Nanobody variants against the exodeoxyribonuclease 7 small subunit

The target was the small subunit of exodeoxyribonuclease 7 from the Terrabacteria group, or possibly one domain of it: MTDSEAALTEGAPRPVDDLTFREALAELESIVAVLESNTLELEESLASYERGVVLLGSLQKRLASAEQQVEVLMGELAAAPDDAARDTTLS

The starting nanobody was: EVQLVESGGGLVQPGRSLTLSCAASGFTFRPGFMGWYRQAPGKQRELVAAIILGKLLYADSVKGRFTISRDNAKNSIYLQMNSLRPEDTALYYCAAFSASTGERYWGQGTQVTVSS

Predicted structure:
Amino acid sequence: MTDSEAALTEGAPRPVDDLTFREALAELESIVAVLESNTLELEESLASYERGVVLLGSLQKRLASAEQQVEVLMGELAAAPDDAARDTTLS
Amino acid sequence: EVQLVESGGGLVQPGRSLTLSCAASGFTFRPGFMGWYRQAPGKQRELVAAIILGKLLYADSVKGRFTISRDNAKNSIYLQMNSLRPEDTALYYCAAFSASTGERYWGQGTQVTVSS
């Protein structure tokens, strides 16, 4: 049990990290549409903008992590002992 | 590091004008949000004017009297406050939101006092 976690806000919207990738992307698309429509009042526009930035940052981190995992896996596949497992040593 | 430095506050009579300035430095990318908050004694801090993704927005209480503007070359925003009223008396804060950190940043504030 860790006691180092600090509550960032009380009564805040659902944490972005609790959303699936599809949920986060759908919410980001909705936020962009609302901001482009210019239909929100001042406080709501700021809240939507700030949430949109946090969603975007989370999505970018998830993509970067996935790319790194693919690079690691591709490196493992390229290093697979396929040539080493063949009997090239029978000469 | 991010820094926001306000200036231009002072004591003015009702009906007069005042211009606040806020110089920003240390942001990796120009913020999509910069704005002005104010806090009167015993009240919650309230957003009064903002630039959000290039759009200018105002609280109803200041609409028509206050004008926010930005000078990108100086990384600065301004708040032109016209027809000042005693209820505009507050500590005015510049704020910006950093996309790279996901956090809102604040200046130290500049006092505006409207009294006869």

The site was mostly helical, including target L35, E36, L42, S45, L46, Y49, E50 and V53, with N38, L40 and E41 in a loop. Residues are numbered sequentially along each chain, not by an antibody scheme. All structures and binding outcomes here were computed, not measured.

At the start, binder F33, I52, L53 and F97 gathered around target Y49, to which binder G32 made a backbone hydrogen bond. Binder L47 and L57 lay against target L42, and binder R104 formed a salt bridge with target E50. Each round mutated the template, meaning the best nanobody so far, and was judged against it.

Round 1 made L56P in CDR2, where the leucine had no lasting contact with the target. Predicted binding went up. The proline had no lasting contact either, but binder L53 gained packing against target L35 while binder I52 lost target L46. Proline restricts the backbone, so it may have favored a useful loop shape. L56P entered the template.

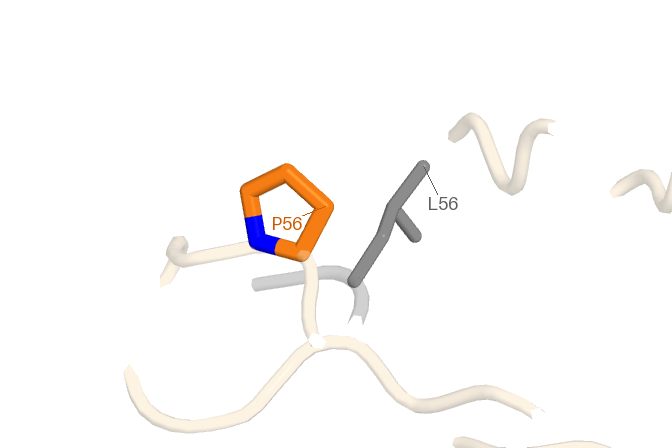
L56P, with the old side chain gray and the new one orange; target residues, blue in other close-ups, are too distant to be drawn. Dashes in these pictures mark polar contacts in a single prediction; some don't hold up in repeat predictions, and the text doesn't count them.

Round 2 made F97S in CDR3, replacing a ring that rested against target Y49 and E50. This made for an essentially unchanged binder in the prediction. Serine only grazed E50, while binder I52 regained target L46 and binder K55 hydrogen-bonded to the backbone of target E36. Either those gains offset the loss or the ring had contributed little. The template kept F97.

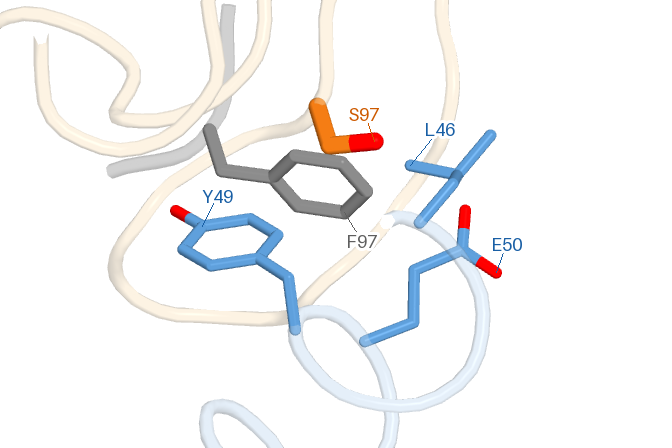
F97S with target L46, Y49 and E50.

Round 3 combined F97Y, at the same ring beside target Y49 and E50, with R104I, at the arginine paired with E50. The mutations were predicted to destabilize the complex and were dropped. The variant could not be placed reliably, leaving its contacts unknown. Isoleucine cannot form a salt bridge, which was a plausible cause, though the tyrosine may also have mattered.

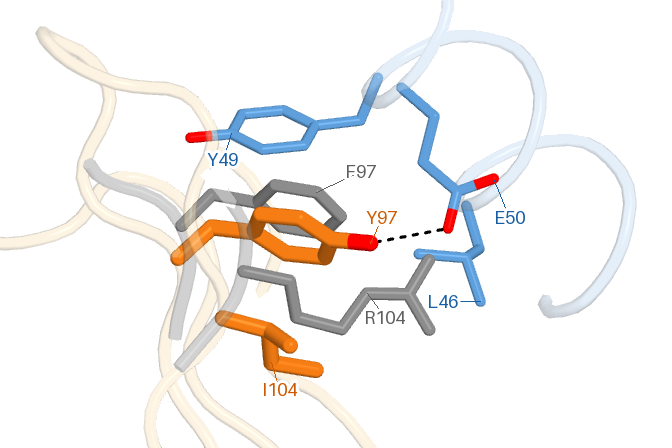
F97Y and R104I with target L46, Y49 and E50.

Round 4 changed only the partner of target E50, with R104H. Relative to the template, predicted affinity was lowered, and R104 stayed. Again no dependable binding arrangement emerged. Histidine is shorter than arginine and mostly uncharged at neutral pH, so it was probably a poor partner for the glutamate.

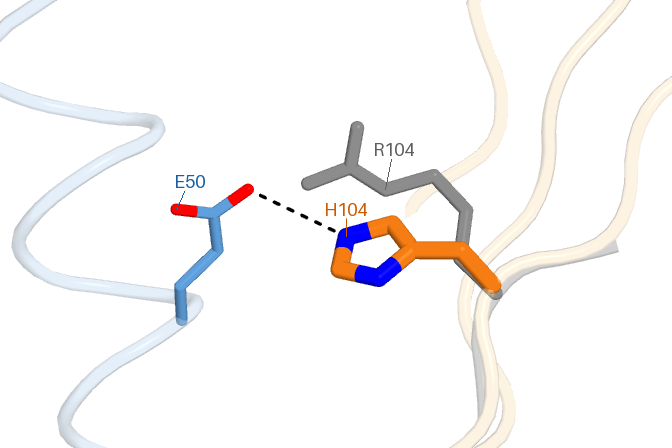
R104H with target E50.

Round 5 tried F97I, exchanging the ring on target Y49 and E50 for a branched aliphatic side chain. Modelled binding rose sharply. Isoleucine packed against Y49 and also made a backbone hydrogen bond to it. Since serine had brought no gain, removing the ring was apparently not enough; a compact hydrophobic group may have let the backbone approach while preserving packing. F97I was carried forward.

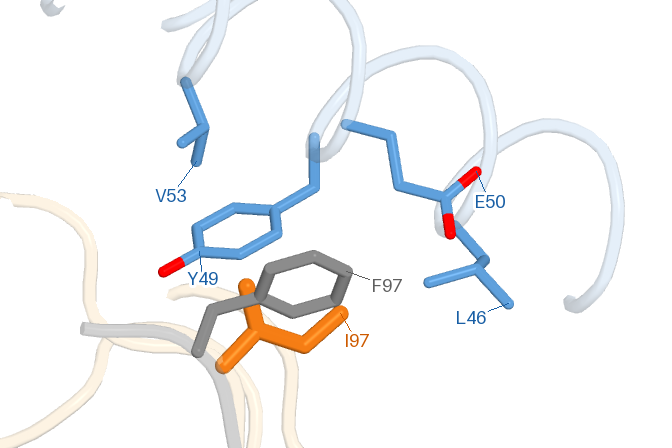
F97I with target L46, Y49, E50 and V53.

Round 6 paired L53P and L57I in CDR2, whose leucines touched target L35 and L42, respectively. Predicted binding went down steeply, and neither was kept. The variant had no trustworthy placement on the target. Proline may have distorted the loop, or isoleucine may have fitted poorly against L42, but the two effects could not be separated.

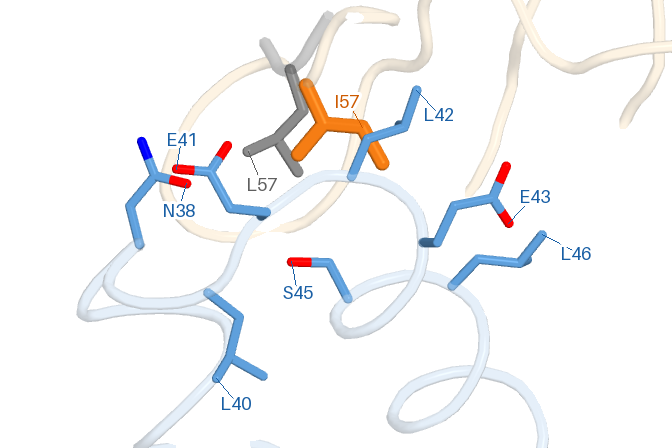
L57I, with the variant laid onto the earlier design's pose, near target N38, L42, S45 and L46.

Round 7 made A50Y at a CDR2 alanine that just brushed target L42. The computed result was a far worse binder, so A50 remained. No reliable complex was available to show new contacts. A likely explanation was that the space beside L42 could hold a methyl group but not an aromatic ring.

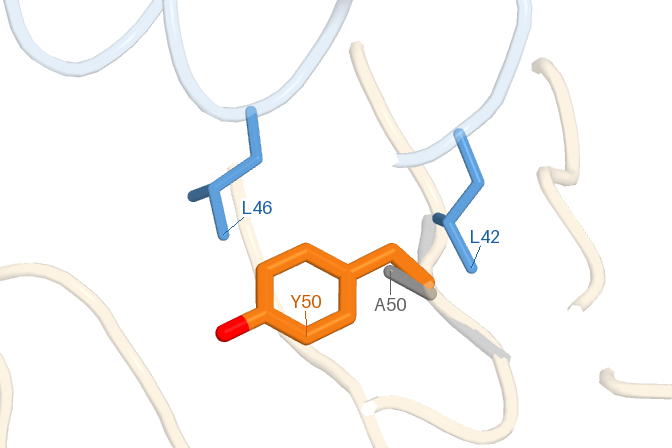
A50Y, with the variant laid onto the earlier design's pose, near target L42 and L46.

Round 8 reversed a charge with K55E, where the lysine lay along target E36 and N38. The mutation destabilized the modelled complex and was set aside. Glutamate kept the contact with N38 but lost E36, as might follow from repulsion between two acidic side chains.

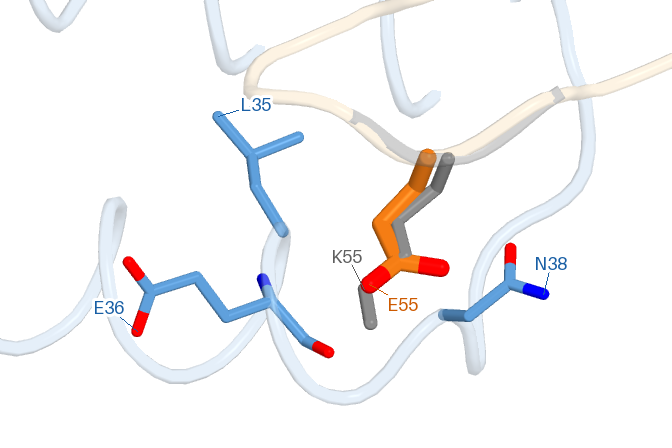
K55E with target L35, E36 and N38.

Round 9 combined I52M and G102T. The isoleucine had nestled among target L35, S45, L46 and Y49, while the glycine had scarcely reached target V53. Expected affinity was greatly lowered, and the template stood. Threonine packed against V53, but methionine held only S45 and L46. Losing L35 and Y49 probably outweighed the added contact, although replacing a glycine could also have strained CDR3.

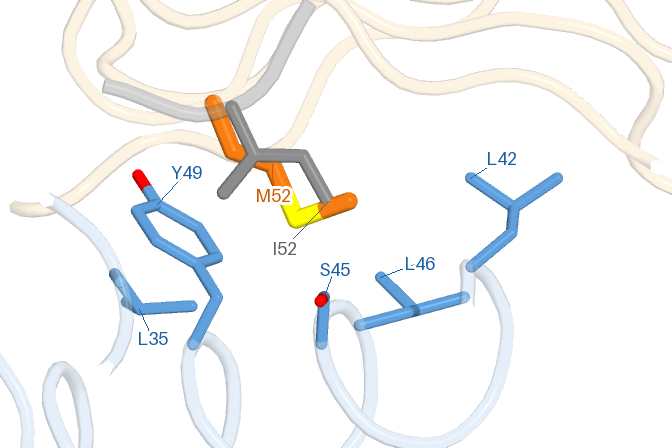
I52M with target L35, S45, L46 and Y49.

Round 10 made G32I in CDR1, at the glycine whose backbone hydrogen-bonded to target Y49. Predicted binding dropped heavily, and G32 was retained. The variant's position on the target was uncertain. With the backbone so near the tyrosine, there may have been no room for a bulky side chain.

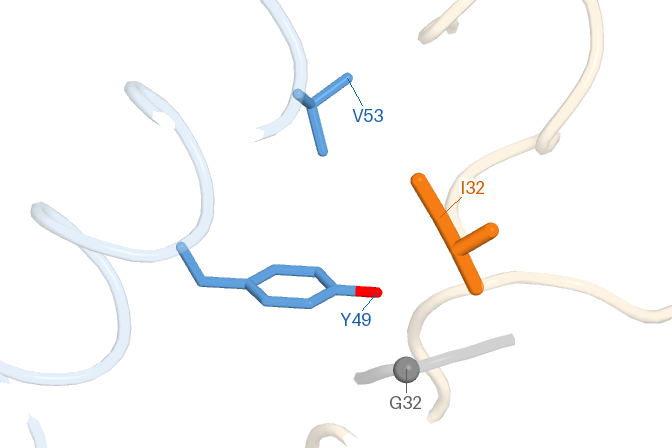
G32I with target Y49 and V53.

Round 11 joined K55R, at the lysine against target E36 and N38, with A99G, at an alanine making a backbone hydrogen bond to target Y49. Computed binding went down, and both were discarded. Arginine kept the lysine's contacts and bonded to the E36 backbone, but glycine only skimmed target Y49, V53 and L56, and binder I52 lost target L35. A looser CDR3 or a shifted CDR2 could each have been responsible.

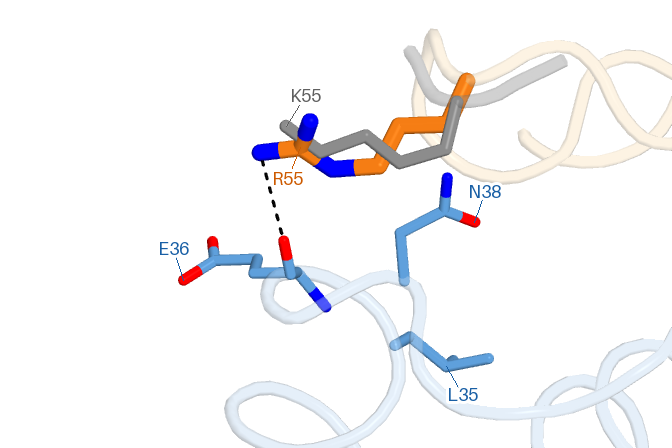
K55R with target L35, E36 and N38.

Round 12 made L53A, at the leucine on target L35, and A99L, at the alanine bonded to target Y49. Together they made for a worse predicted binder and were not adopted. Binder A53 still touched target L35, and binder L99 reached target L56 but lacked the hydrogen bond. Binder L47 also lost target L46, and binder I52 lost target L35. Contact at the edge seemed to have come at the expense of the center.

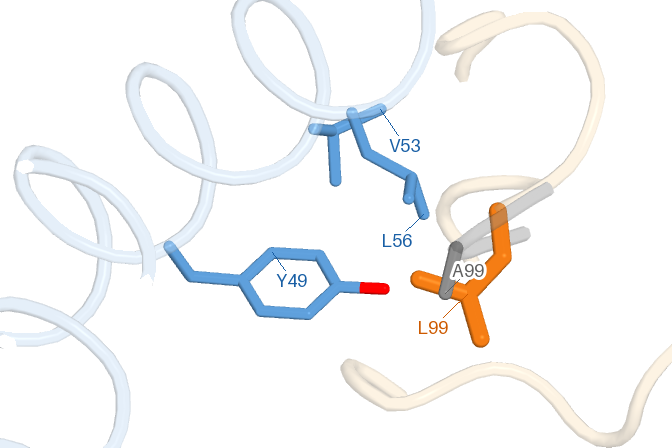
A99L with target Y49, V53 and L56.

Round 13 paired K55N, at the lysine beside target E36 and N38, with Y58F, at a tyrosine in faint contact with target L42. The pair was predicted to stabilize the complex. Asparagine hydrogen-bonded to the backbone of target L35 and E36 and packed against N38, while phenylalanine remained marginal. A short amide plausibly suited the exposed backbone at the end of this helix, though neither mutation was tested alone. Both joined the template.

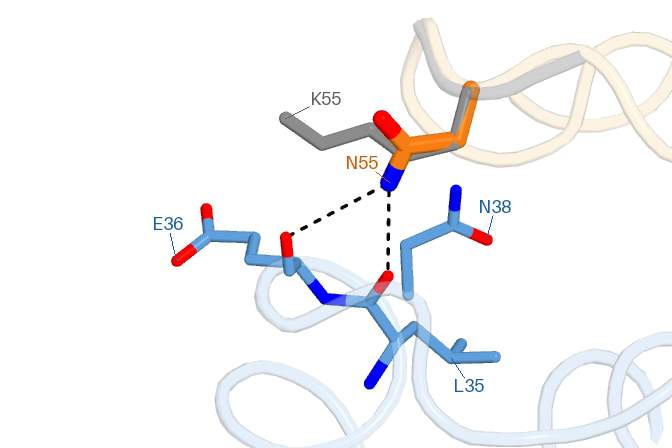
K55N with target L35, E36 and N38.

Round 14 enlarged the leucine on target L42 with L57F. Relative to the new template, modelled affinity was much lower, so L57 stayed. The ring touched target N38 and S45 as well as L42, so the contacts alone did not explain the loss. Crowding was one possibility.

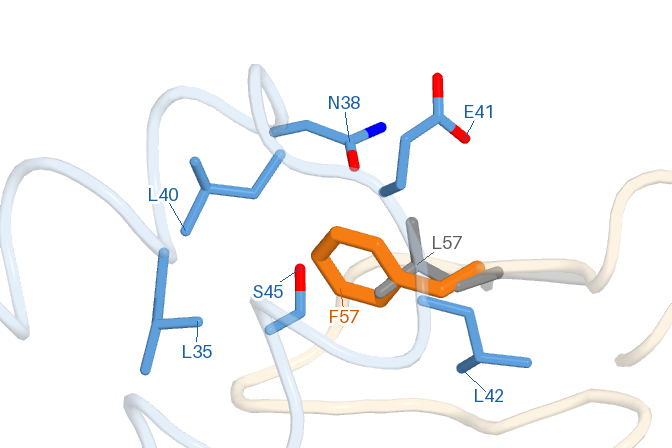
L57F with target N38, L42 and S45 among the surrounding residues.

Round 15 made F58V, at the ring that lightly touched target L42. Predicted binding stayed about level, and the template kept F58. Valine made the same glancing contact, suggesting that the interface did not need an aromatic ring there.

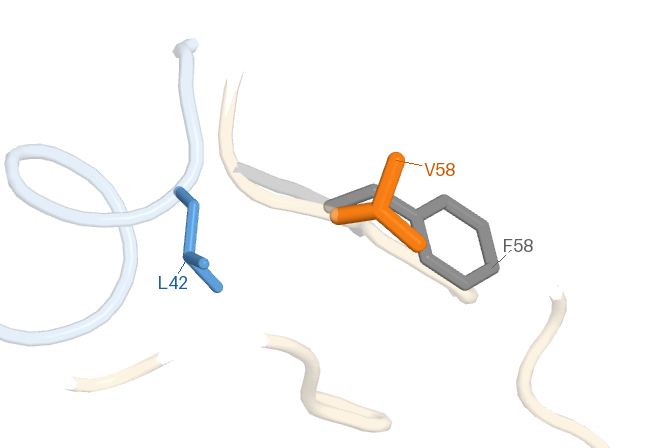
F58V with target L42.

Round 16 combined G32F, at the glycine bonded to target Y49, with A99Q, at an alanine that by then only brushed target Y49, V53 and L56. Computed binding went far down, and neither was kept. Phenylalanine lay against Y49 without the backbone hydrogen bond, and glutamine grazed target V53 and L56. Taken with G32I, this pointed to bulk at position 32, though a cost from the glutamine could not be excluded.

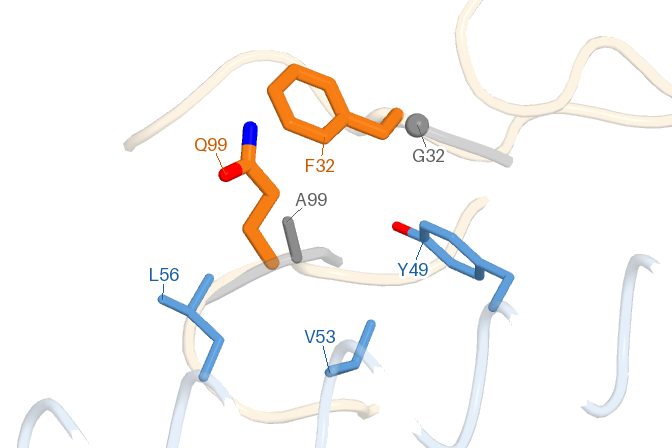
G32F and A99Q with target Y49, V53 and L56.

Round 17 made S100Y in CDR3, where serine was just within reach of target Q60. The prediction was for a binder of about the same strength, and S100 remained. Tyrosine engaged Q60 no more closely, probably because this position lay at the rim with space to spare.

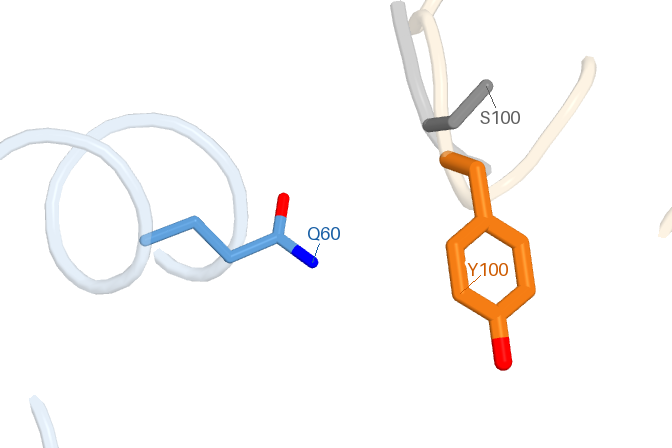
S100Y with target Q60.

Round 18 tried R104M at the arginine bridging to target E50. The mutation strongly destabilized the modelled complex and was rejected. Methionine hardly contacted E50, and binder I97 lost its backbone hydrogen bond to target Y49. A long side chain without charge appeared insufficient, and the salt bridge may also have helped position CDR3.

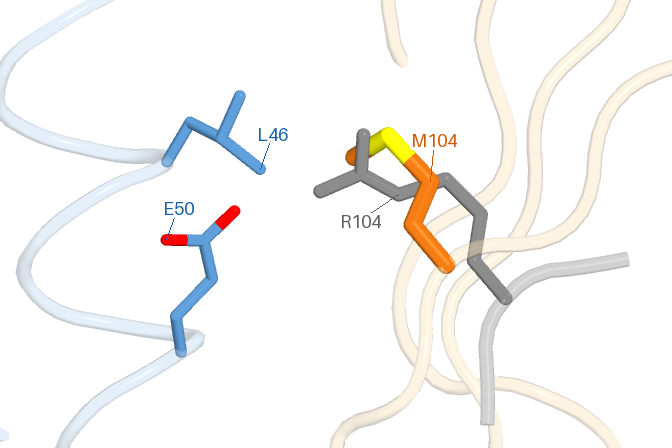
R104M with target L46 and E50.

The best design overall came from round 13 and carried K55N, L56P, Y58F and F97I. It was predicted to bind far better than the start, with moderate confidence in its modelled interface. Its sequence was: EVQLVESGGGLVQPGRSLTLSCAASGFTFRPGFMGWYRQAPGKQRELVAAIILGNPLFADSVKGRFTISRDNAKNSIYLQMNSLRPEDTALYYCAAISASTGERYWGQGTQVTVSS

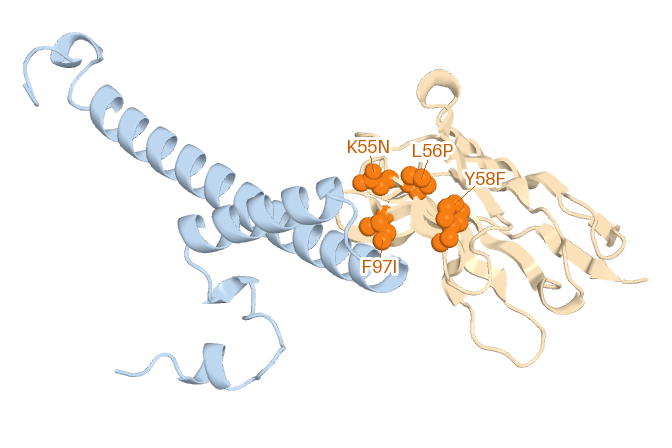
The whole final complex, with the target pale blue, the binder pale orange and the side chains that differ from the start as orange spheres.

The predictions favored a close hydrophobic fit around target Y49 and the neighboring L35, L42 and L46. Binder F33, I52, L53 and I97 surrounded the tyrosine, with backbone hydrogen bonds to it from G32, F33 and I97, while binder L47 and L57 covered target L42. Single mutations supported glycine at binder position 32, a small residue at 50, leucine at 57 and isoleucine at 97, with proline at 56 apparently helping indirectly. The evidence for binder I52, L53 and A99 came from paired mutations, and F33 and L47 were never varied.

Around that core, the predictions favored arginine at binder position 104 for target E50 and, less certainly, asparagine at 55 for the backbone of target L35 and E36. Binder K63 also formed a salt bridge with target E41, which lay near the like charge of binder D60, but neither binder position was tested. Binder positions 58 and 100 tolerated changes in size. The changes to avoid in the binder, by these predictions, were added bulk at 32, 50 or 57, an acidic residue at 55, and loss of the positive charge at 104.